A tyrosine on a β-strand, with histidines nearby, marks this site on the DUF317 domain-containing protein from Streptomyces. The binder is an antibody Fv, and numbering is sequential along each chain.

Target: MTLTATTPLNAPAALPFPALGEGEWLLDCQCAGPVTDLLKNQGWDVVSDADCNVHCSSPDQRVYVGFLPESPAAGRGELWHIHVKRTNGTTAWHQSFGPDTAAQAVAGFLAALISSPSRYCTCI

Starting Fv: VH: QVQLVQSGAEVKKPGASVKVSCKASGYISDVDIGHWVRQAPGQGLEWMGRIFLFPGETKYAPRLQDRVTMTRDTSTSTVYMELSSLRSEDTAVYYCARLQYSSRGDTMVWGQGTTVTVSS VL: DVVMTQSPLSLPVTLGQPASISCKSSQSVVNYLGVNWLNWFQQRPGQSPRRLIYKASNRASGVPDRFSGSGSGTDFTLKISRVEAEDVGVYYCMQDVKVPYTFGQGTRLEIK

The predicted pose of the binder on its target:
């Protein structure tokens, strides 16, 4: 039996706050690797250039992820760009993350988006 | 596979503008990269710039930055290159190329070329 | 700009013999991840260019295995193990590590 990654994390379970040490909260990977490894394993198209600009598209082309360190917007908090698209290709919603957000945290955001077995919220 | 078809040959006078189109057919990814490269008669290859189809971000060769504009139309899978303030030294064959992700490595496809002649 | 210098510029070769083309860059073509951003292209007479090699040593899809690329940093080599008649054309190296991306001046390969 495989543990299914599609099951949401159990939100009522207690997390070990603030038991984590200082270095454990300081996720220090500033490269695209954690995200690109995740997305490649999920079958996404991943394209990069020598400046480490990375563009990713989901297999159904409904989700775009960009890592654009060479853009002027990166210094203004838009290093990571996530666009969820309507069927006509326009952006339905988007999220950005700045250079202070560790790539592992961005990967966690995307993993939750990909792995959710439910697309609606019963709590809201 | 992907095929790239460019617009036809153009004859222009100095000072005019030219817009070359590059239409893709076959499988197309939103994250393909469109490149433009030109070749003057009897000369080598010169990179002009590139565009990511999504979100449309561009980089241009600095020598051309003030005169070149690259755009795309995702609904028709077409990339455009416009060069303004044409000079006789802009006479060349203009190629588009498309870089496409493949699980076995990057795939690069080239258009047939568009001859632009600038003469007075 | 990164200047790409090829040698030789003209390369007559006997059918079935090996050929070797050198490409030297004025600056390293290695990015911060240690990847060599060096490409080789072939342009047959009257045709569009075709990529043979990317990232210094990876053969593009559909390229015969008689073509190989090697080198790192600033010094690169394209080899053809046994030249065939269809290999006639001009060969270009190109760096895509720094804008503007730049090509070498080309090496014309001819059959003796």
């Amino acid at each position: 039996m495989t543990l299914t990654a599609t099951t949401p994390l159990n939100a009522p379970a207690a997390l070990p706050f603030p038991a984590l040490g200082e270095g454990e909260w300081l996720l220090d990977c500033q490269c695209a690797g954690p995200v690109t490894d995740l997305l490649k394993n999920q079958g996404w198209d991943v394209v990069s250039d020598a400046d480490c600009n990375v563009h990713c598209s989901s297999p159904d082309q409904r989700v775009y992820v960009g890592f654009l360190p060479e853009s002027p917007a990166a210094g203004r908090g838009e290093l990571w760009h996530i666009h969820v698209k309507r069927t006509n290709g326009t952006t339905a919603w988007h999220q950005s993350f700045g250079p202070d957000t560790a790539a592992q945290a961005v990967a966690g955001f995307l993993a939750a988006l990909i792995s959710s077995p439910s697309r609606y919220c019963t709590c809201i | 596979q992907v095929q790239l078809v460019q617009s036809g040959a153009e004859v222009k006078k100095p000072g005019a503008s030219v817009k070359v189109s590059c239409k893709a057919s076959g499988y197309i990814s939103d994250v393909d990269i469109g490149h433009w490269v030109r070749q003057a008669p009897g000369q080598g290859l010169e990179w002009m710039g590139r565009i990511f189809l999504f979100p449309g971000e561009t980089k241009y060769a600095p020598r051309l930055q003030d005169r070149v504009t690259m755009t795309r139309d995702t609904s028709t899978s077409t990339v455009y290159m416009e060069l303004s303030s044409l000079r006789s030294e802009d006479t060349a064959v203009y190629y588009c190329a498309r870089l496409q992700y493949s699980s076995r490595g990057d795939t690069m496809v080239w258009g047939q070329g568009t001859t632009v002649t600038v003469s007075s | 700009d990164v200047v790409m210098t090829q040698s030789p510029l003209s390369l007559p070769v006997t059918l079935g013999q090996p050929a070797s083309i050198s490409c030297k860059s004025s600056q390293s073509v290695v990015n911060y991840l240690g990847v060599n951003w060096l490409n080789w292209f072939q342009q047959r007479p009257g045709q569009s260019p075709r990529r043979l090699i990317y990232k210094a040593s990876n053969r593009a899809s559909g390229v015969p295995d008689r073509f190989s690329g090697s080198g790192s940093g600033t010094d690169f080599t394209l080899k053809i193990s046994r030249v065939e008649a269809e290999d006639v054309g001009v060969y270009y190296c190109m760096q895509d590590v720094k804008v503007p991306y730049t090509f070498g001046q080309g090496t014309r390969l001819e059959i003796k």

That tyrosine is target Y64, met by heavy-chain V31 and F54, while the light chain covers the target loop around A50. All structures and binding outcomes here are computed, and none has been checked by experiment. Each variant is built on the template, meaning the best design so far.

## Light-chain W37→V

Light-chain W37, in CDR-L1, rests against target D49 and A50. Given valine here, the model expects diminished binding. No reliable pose emerges, but valine is plausibly too short to cover that surface. The template keeps tryptophan.

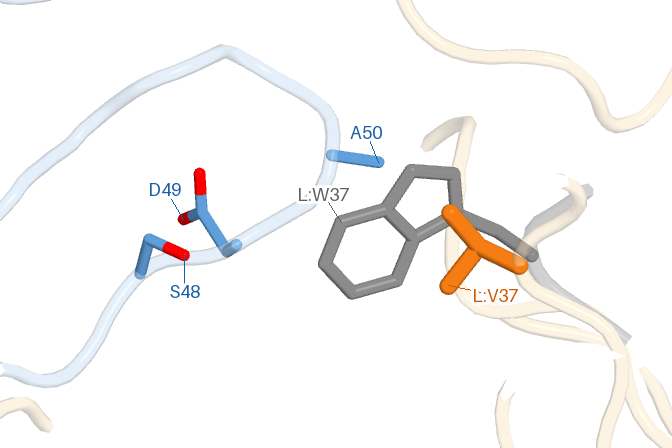
Light-chain W37→V overlaid on the earlier pose, with the old side chain gray, the new one orange, and target S48, D49 and A50 blue. Each close-up shows one of several predicted models, with close polar atoms joined by dashes; the text goes by what most predictions agree on, which may be fewer bonds.

## Heavy-chain L99→E

Heavy-chain L99, in CDR-H3, has no consistent contact with the target. The thing to know about glutamate here is that it weakens the predicted interaction. The variant cannot be placed with confidence; perhaps the charge disturbs packing that supports the loop. Leucine stays.

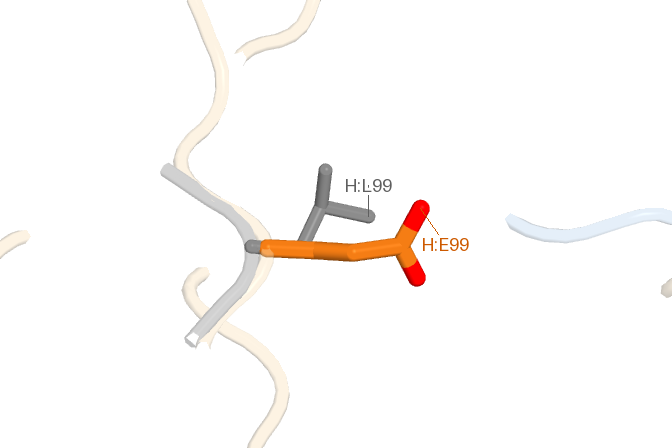
Heavy-chain L99→E overlaid on the earlier pose, with no target residue near enough to draw.

## Heavy-chain Y101→L

Heavy-chain Y101, also in CDR-H3, only grazes target D45, V46 and V47. When leucine replaces it, binding should strengthen, and this variant becomes the template.

Leucine settles against target V47 and D49, and the pose shifts. Heavy-chain Y27 gains target Q61 and heavy-chain F52 reaches target L68, although heavy-chain I33 leaves target V47. Removing the bulky ring may let the Fv seat better.

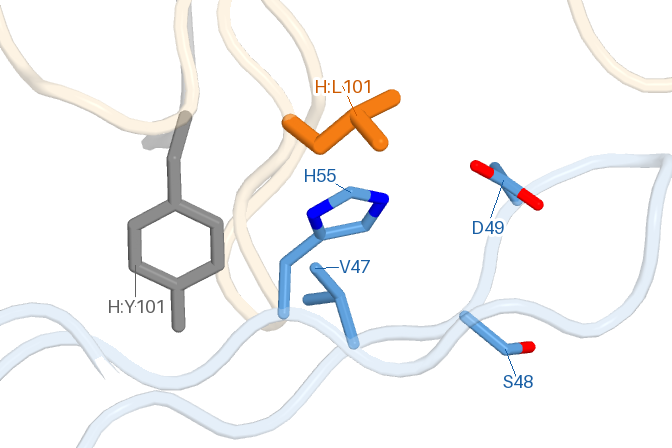
Heavy-chain Y101→L near target V47, S48, D49 and H55, with the old binder overlaid on the new pose.

## Light-chain Y32→I

Light-chain Y32, in CDR-L1, leans on target C52. The isoleucine variant's predicted engagement remains about steady. Isoleucine meets the same cysteine, suggesting that this contact needs no aromatic ring. The template is unchanged.

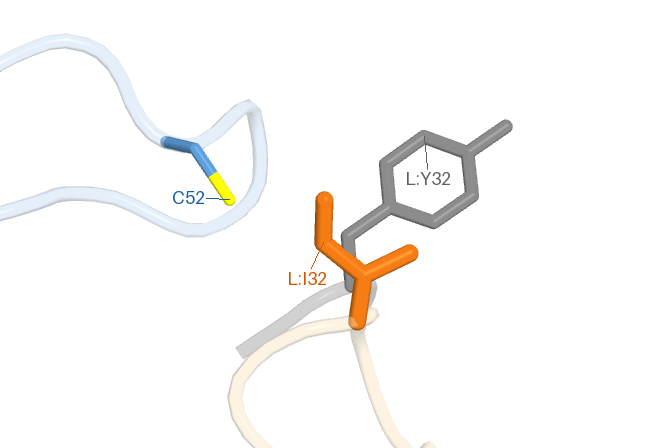
Light-chain Y32→I beside target C52.

## Heavy-chain Q100→S

Heavy-chain Q100, in CDR-H3, just brushes target Q61. With serine, the computed binding outlook is strongly negative, so glutamine stays. There is no dependable pose, and so faint a contact cannot explain the loss. Glutamine may help shape the loop.

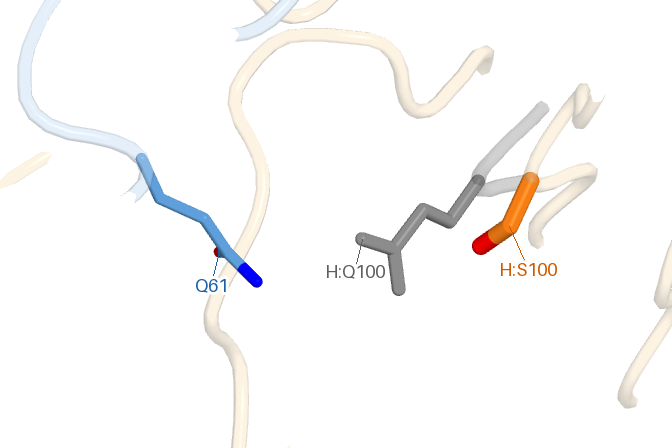
Heavy-chain Q100→S beside target Q61.

## Light-chain Y32→R

Light-chain Y32 still lies against target C52. Given arginine, the model expects improved binding, and the change enters the template.

Arginine keeps the C52 contact, hydrogen-bonds to the backbone of target D51 and forms a salt bridge with target E70. Heavy-chain Y27 loses its hydrogen bond to target Q61. Since isoleucine offers packing alone and gains nothing, the long, charged side chain's polar contacts probably account for the improvement.

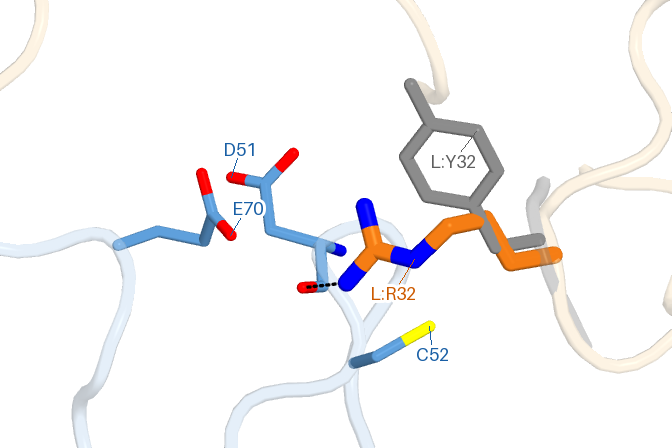
Light-chain Y32→R with target D51, C52 and E70.

## Light-chain N31→L

Light-chain N31, in CDR-L1, hydrogen-bonds to the backbone of target A50. The point about leucine here is that it greatly weakens the modelled interaction, so asparagine stays.

Leucine touches A50, but its side chain cannot hydrogen-bond. Light-chain R32 loses its bonds to target D51 and E70, and light-chain L33 leaves target C52. A new salt bridge from heavy-chain R50 to target D51 does not compensate. Asparagine seems to position its neighbours.

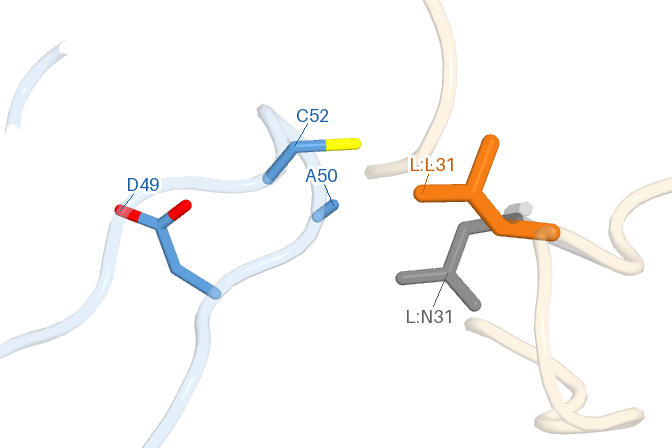
Light-chain N31→L with target D49, A50 and C52.

## Heavy-chain L101→G

Heavy-chain L101 sits against target V47 and D49. When it is cut back to glycine, binding should persist essentially unchanged. The template keeps leucine.

Glycine only skims target D45, V46 and V47. The pose shifts, and CDR-H1 trades contacts at target Y64, H83 and K85 for hydrogen bonds to D45 and Q61. Leucine's advantage over tyrosine may therefore owe more to reduced bulk than to its own packing.

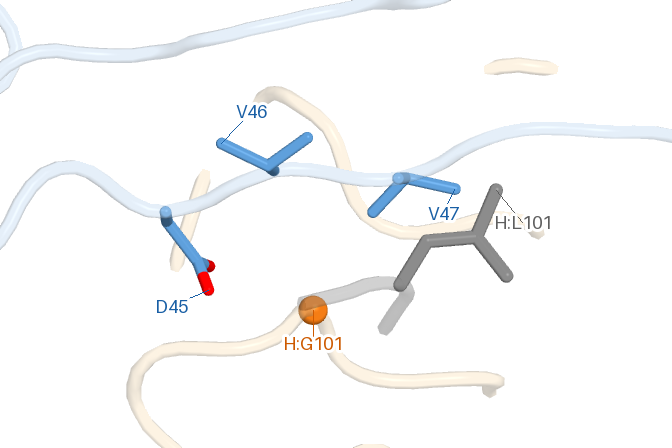
Heavy-chain L101→G near target D45, V46 and V47, with the old binder overlaid on the new pose.

## Heavy-chain L101→R

The same leucine, in contact with target V47 and D49, now becomes arginine. This variant's predicted engagement fades sharply, and leucine stays.

Arginine retains V47 and hydrogen-bonds to the backbone of target S48. Heavy-chain D30 loses the same contacts as in the glycine variant, so these do not explain the drop. A large, charged side chain may simply be costly to accommodate.

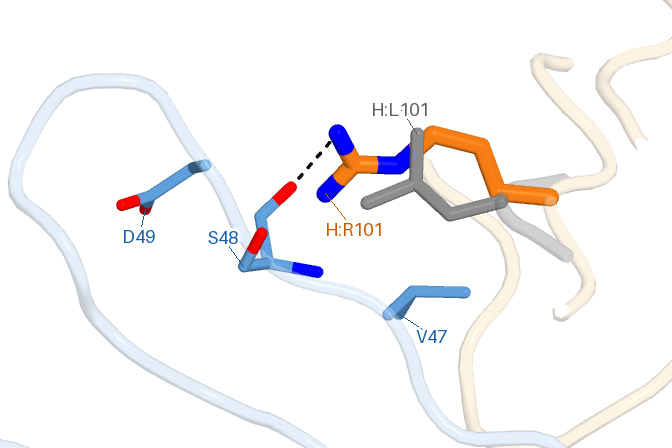
Heavy-chain L101→R near target V47, S48 and D49, with the old binder overlaid on the new pose.

## Heavy-chain L101→Y with light-chain N31→L

Heavy-chain L101 touches target V47 and D49, while light-chain N31 bonds to the target A50 backbone. With tyrosine and leucine respectively, the predicted outlook is much poorer, and neither is kept.

No trustworthy pose results. The light-chain change is very damaging alone and could suffice, though tyrosine's share cannot be separated here.

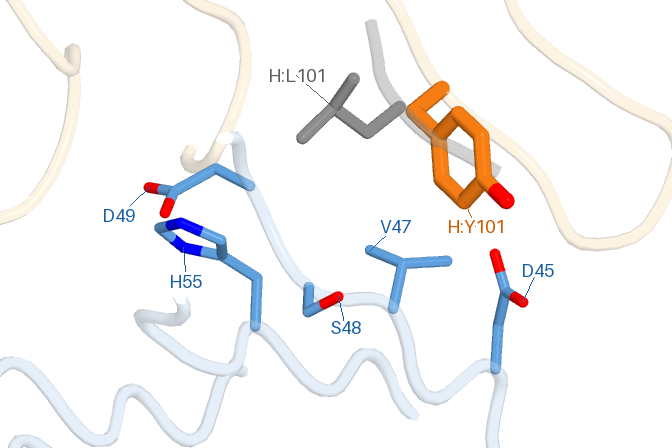
Heavy-chain L101→Y overlaid on the earlier pose, near target D45, V47, S48, D49 and H55.

## Light-chain N31→R

Light-chain N31, the partner of the target A50 backbone, this time becomes arginine. Given that change, the model expects greatly diminished binding. The template stands.

Arginine preserves the backbone bond, lies against target D51 and C52, and pairs with target E70. Yet light-chain R32 and L33 lose the same contacts as with leucine at position 31. Apparently the hydrogen bond must come from a compact residue that leaves its neighbours in place.

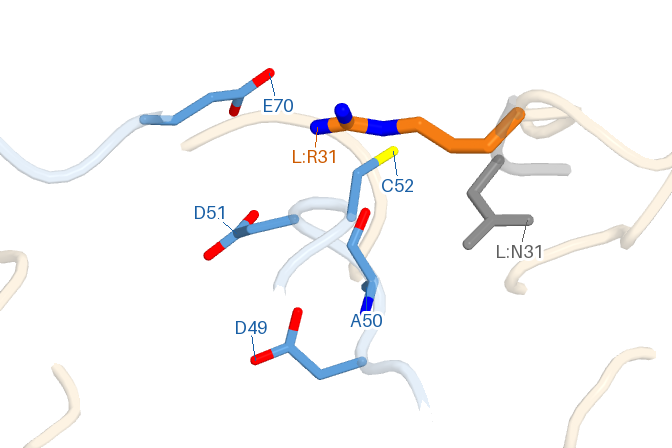
Light-chain N31→R with target D49, A50, D51, C52 and E70.

## Heavy-chain F54→H

Heavy-chain F54, in CDR-H2, nestles among target Y64, H81 and H83. The thing to know about histidine is that it leaves predicted binding about where it was, so phenylalanine stays.

Histidine loses H81, keeps the other two and adds a backbone hydrogen bond to Y64, while CDR-H1 contacts rearrange. The gains and losses appear to cancel.

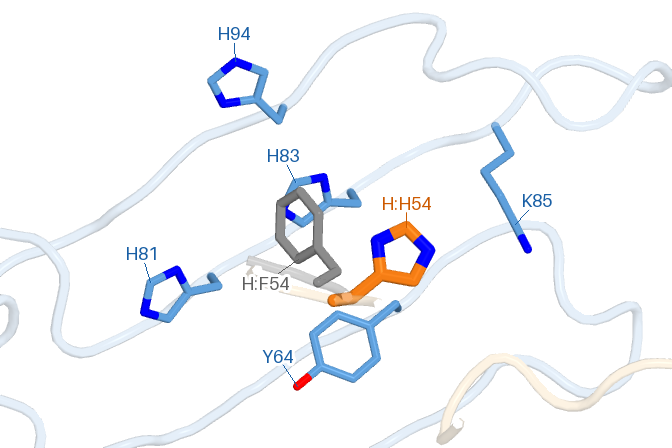
Heavy-chain F54→H among target Y64, H81, H83, K85 and H94.

## Heavy-chain I28→H

Heavy-chain I28, in CDR-H1, scarcely reaches target K85. When histidine takes its place, binding should stay much the same. It makes only glancing contact with target Q61 and K85, consistent with a peripheral position. The template keeps isoleucine.

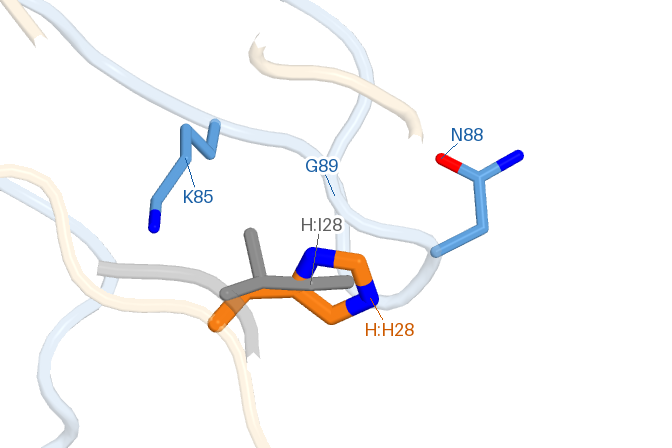
Heavy-chain I28→H near target K85, N88 and G89.

## Light-chain W37→K

Light-chain W37 covers target D49 and A50. The lysine variant's engagement is predicted to fade, and tryptophan stays.

Lysine keeps only A50 and forms no salt bridge with D49, while CDR-H1 contacts also reshuffle. Together with the valine result, this suggests that the broad ring is what suits this surface.

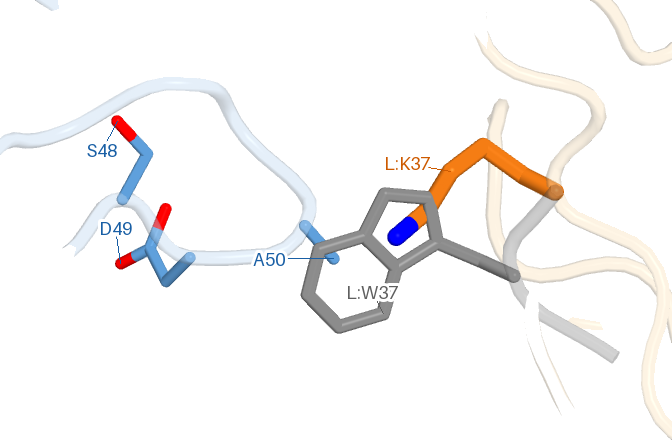
Light-chain W37→K with target S48, D49 and A50.

## Heavy-chain D30→I with F54→V

Heavy-chain D30, in CDR-H1, touches target Y64, hydrogen-bonds to H83 and forms a salt bridge with K85. Heavy-chain F54 contacts target Y64, H81 and H83. With isoleucine and valine respectively, the computed binding outlook is positive, and both join the template.

Isoleucine fits against target S57, Q61, V63, Y64 and K85, with a backbone hydrogen bond to Q61. Valine retains Y64 and H83. Heavy-chain S29, P55 and S75 gain contacts with target Q61, Y64 and T90 respectively, while heavy-chain L101 leaves target D49. Broader nonpolar packing may outweigh the lost salt bridge, but neither change is tested alone, so the credit belongs to the pair.

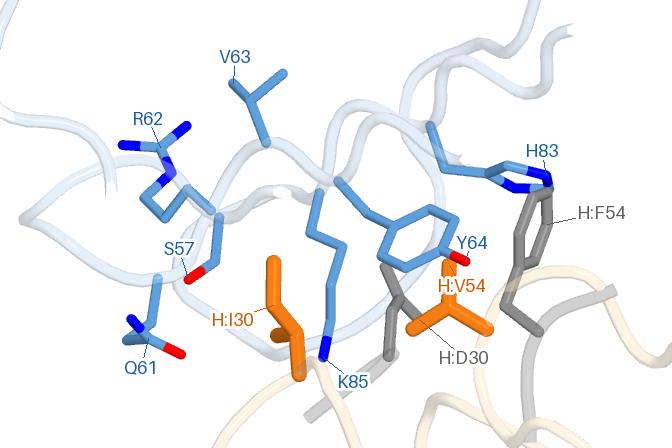
Heavy-chain D30→I and F54→V with target S57, Q61, R62, V63, Y64, H83 and K85.

## What the target wants

The best design carries heavy-chain D30→I, F54→V and Y101→L with light-chain Y32→R. Its interface is confidently modelled, and its predicted binding is far better than that of the starting Fv.

Final Fv: VH: QVQLVQSGAEVKKPGASVKVSCKASGYISIVDIGHWVRQAPGQGLEWMGRIFLVPGETKYAPRLQDRVTMTRDTSTSTVYMELSSLRSEDTAVYYCARLQLSSRGDTMVWGQGTTVTVSS VL: DVVMTQSPLSLPVTLGQPASISCKSSQSVVNRLGVNWLNWFQQRPGQSPRRLIYKASNRASGVPDRFSGSGSGTDFTLKISRVEAEDVGVYYCMQDVKVPYTFGQGTRLEIK

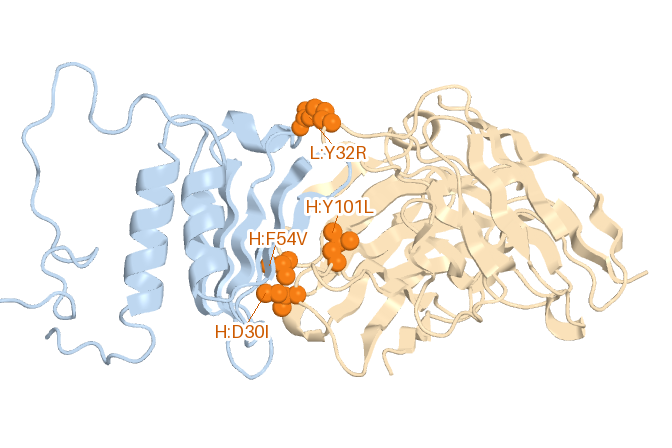
The final complex, with the target pale blue, the binder pale orange and side chains that differ from the start as orange spheres.

On the light chain, the predictions favor compact asparagine at 31 for the target A50 backbone, arginine at 32 to reach target D51 and E70, and tryptophan at 37 over target D49 and A50. On the heavy chain, they favor the branched nonpolar pair I30 and V54 around target Y64, and leucine at 101 beside target V47, where glycine does about as well.

They disfavor tyrosine or arginine at heavy-chain 101, leucine or arginine at light-chain 31, and valine or lysine at light-chain 37. They also argue for keeping heavy-chain L99 and Q100, which seem to matter despite having little contact with the target.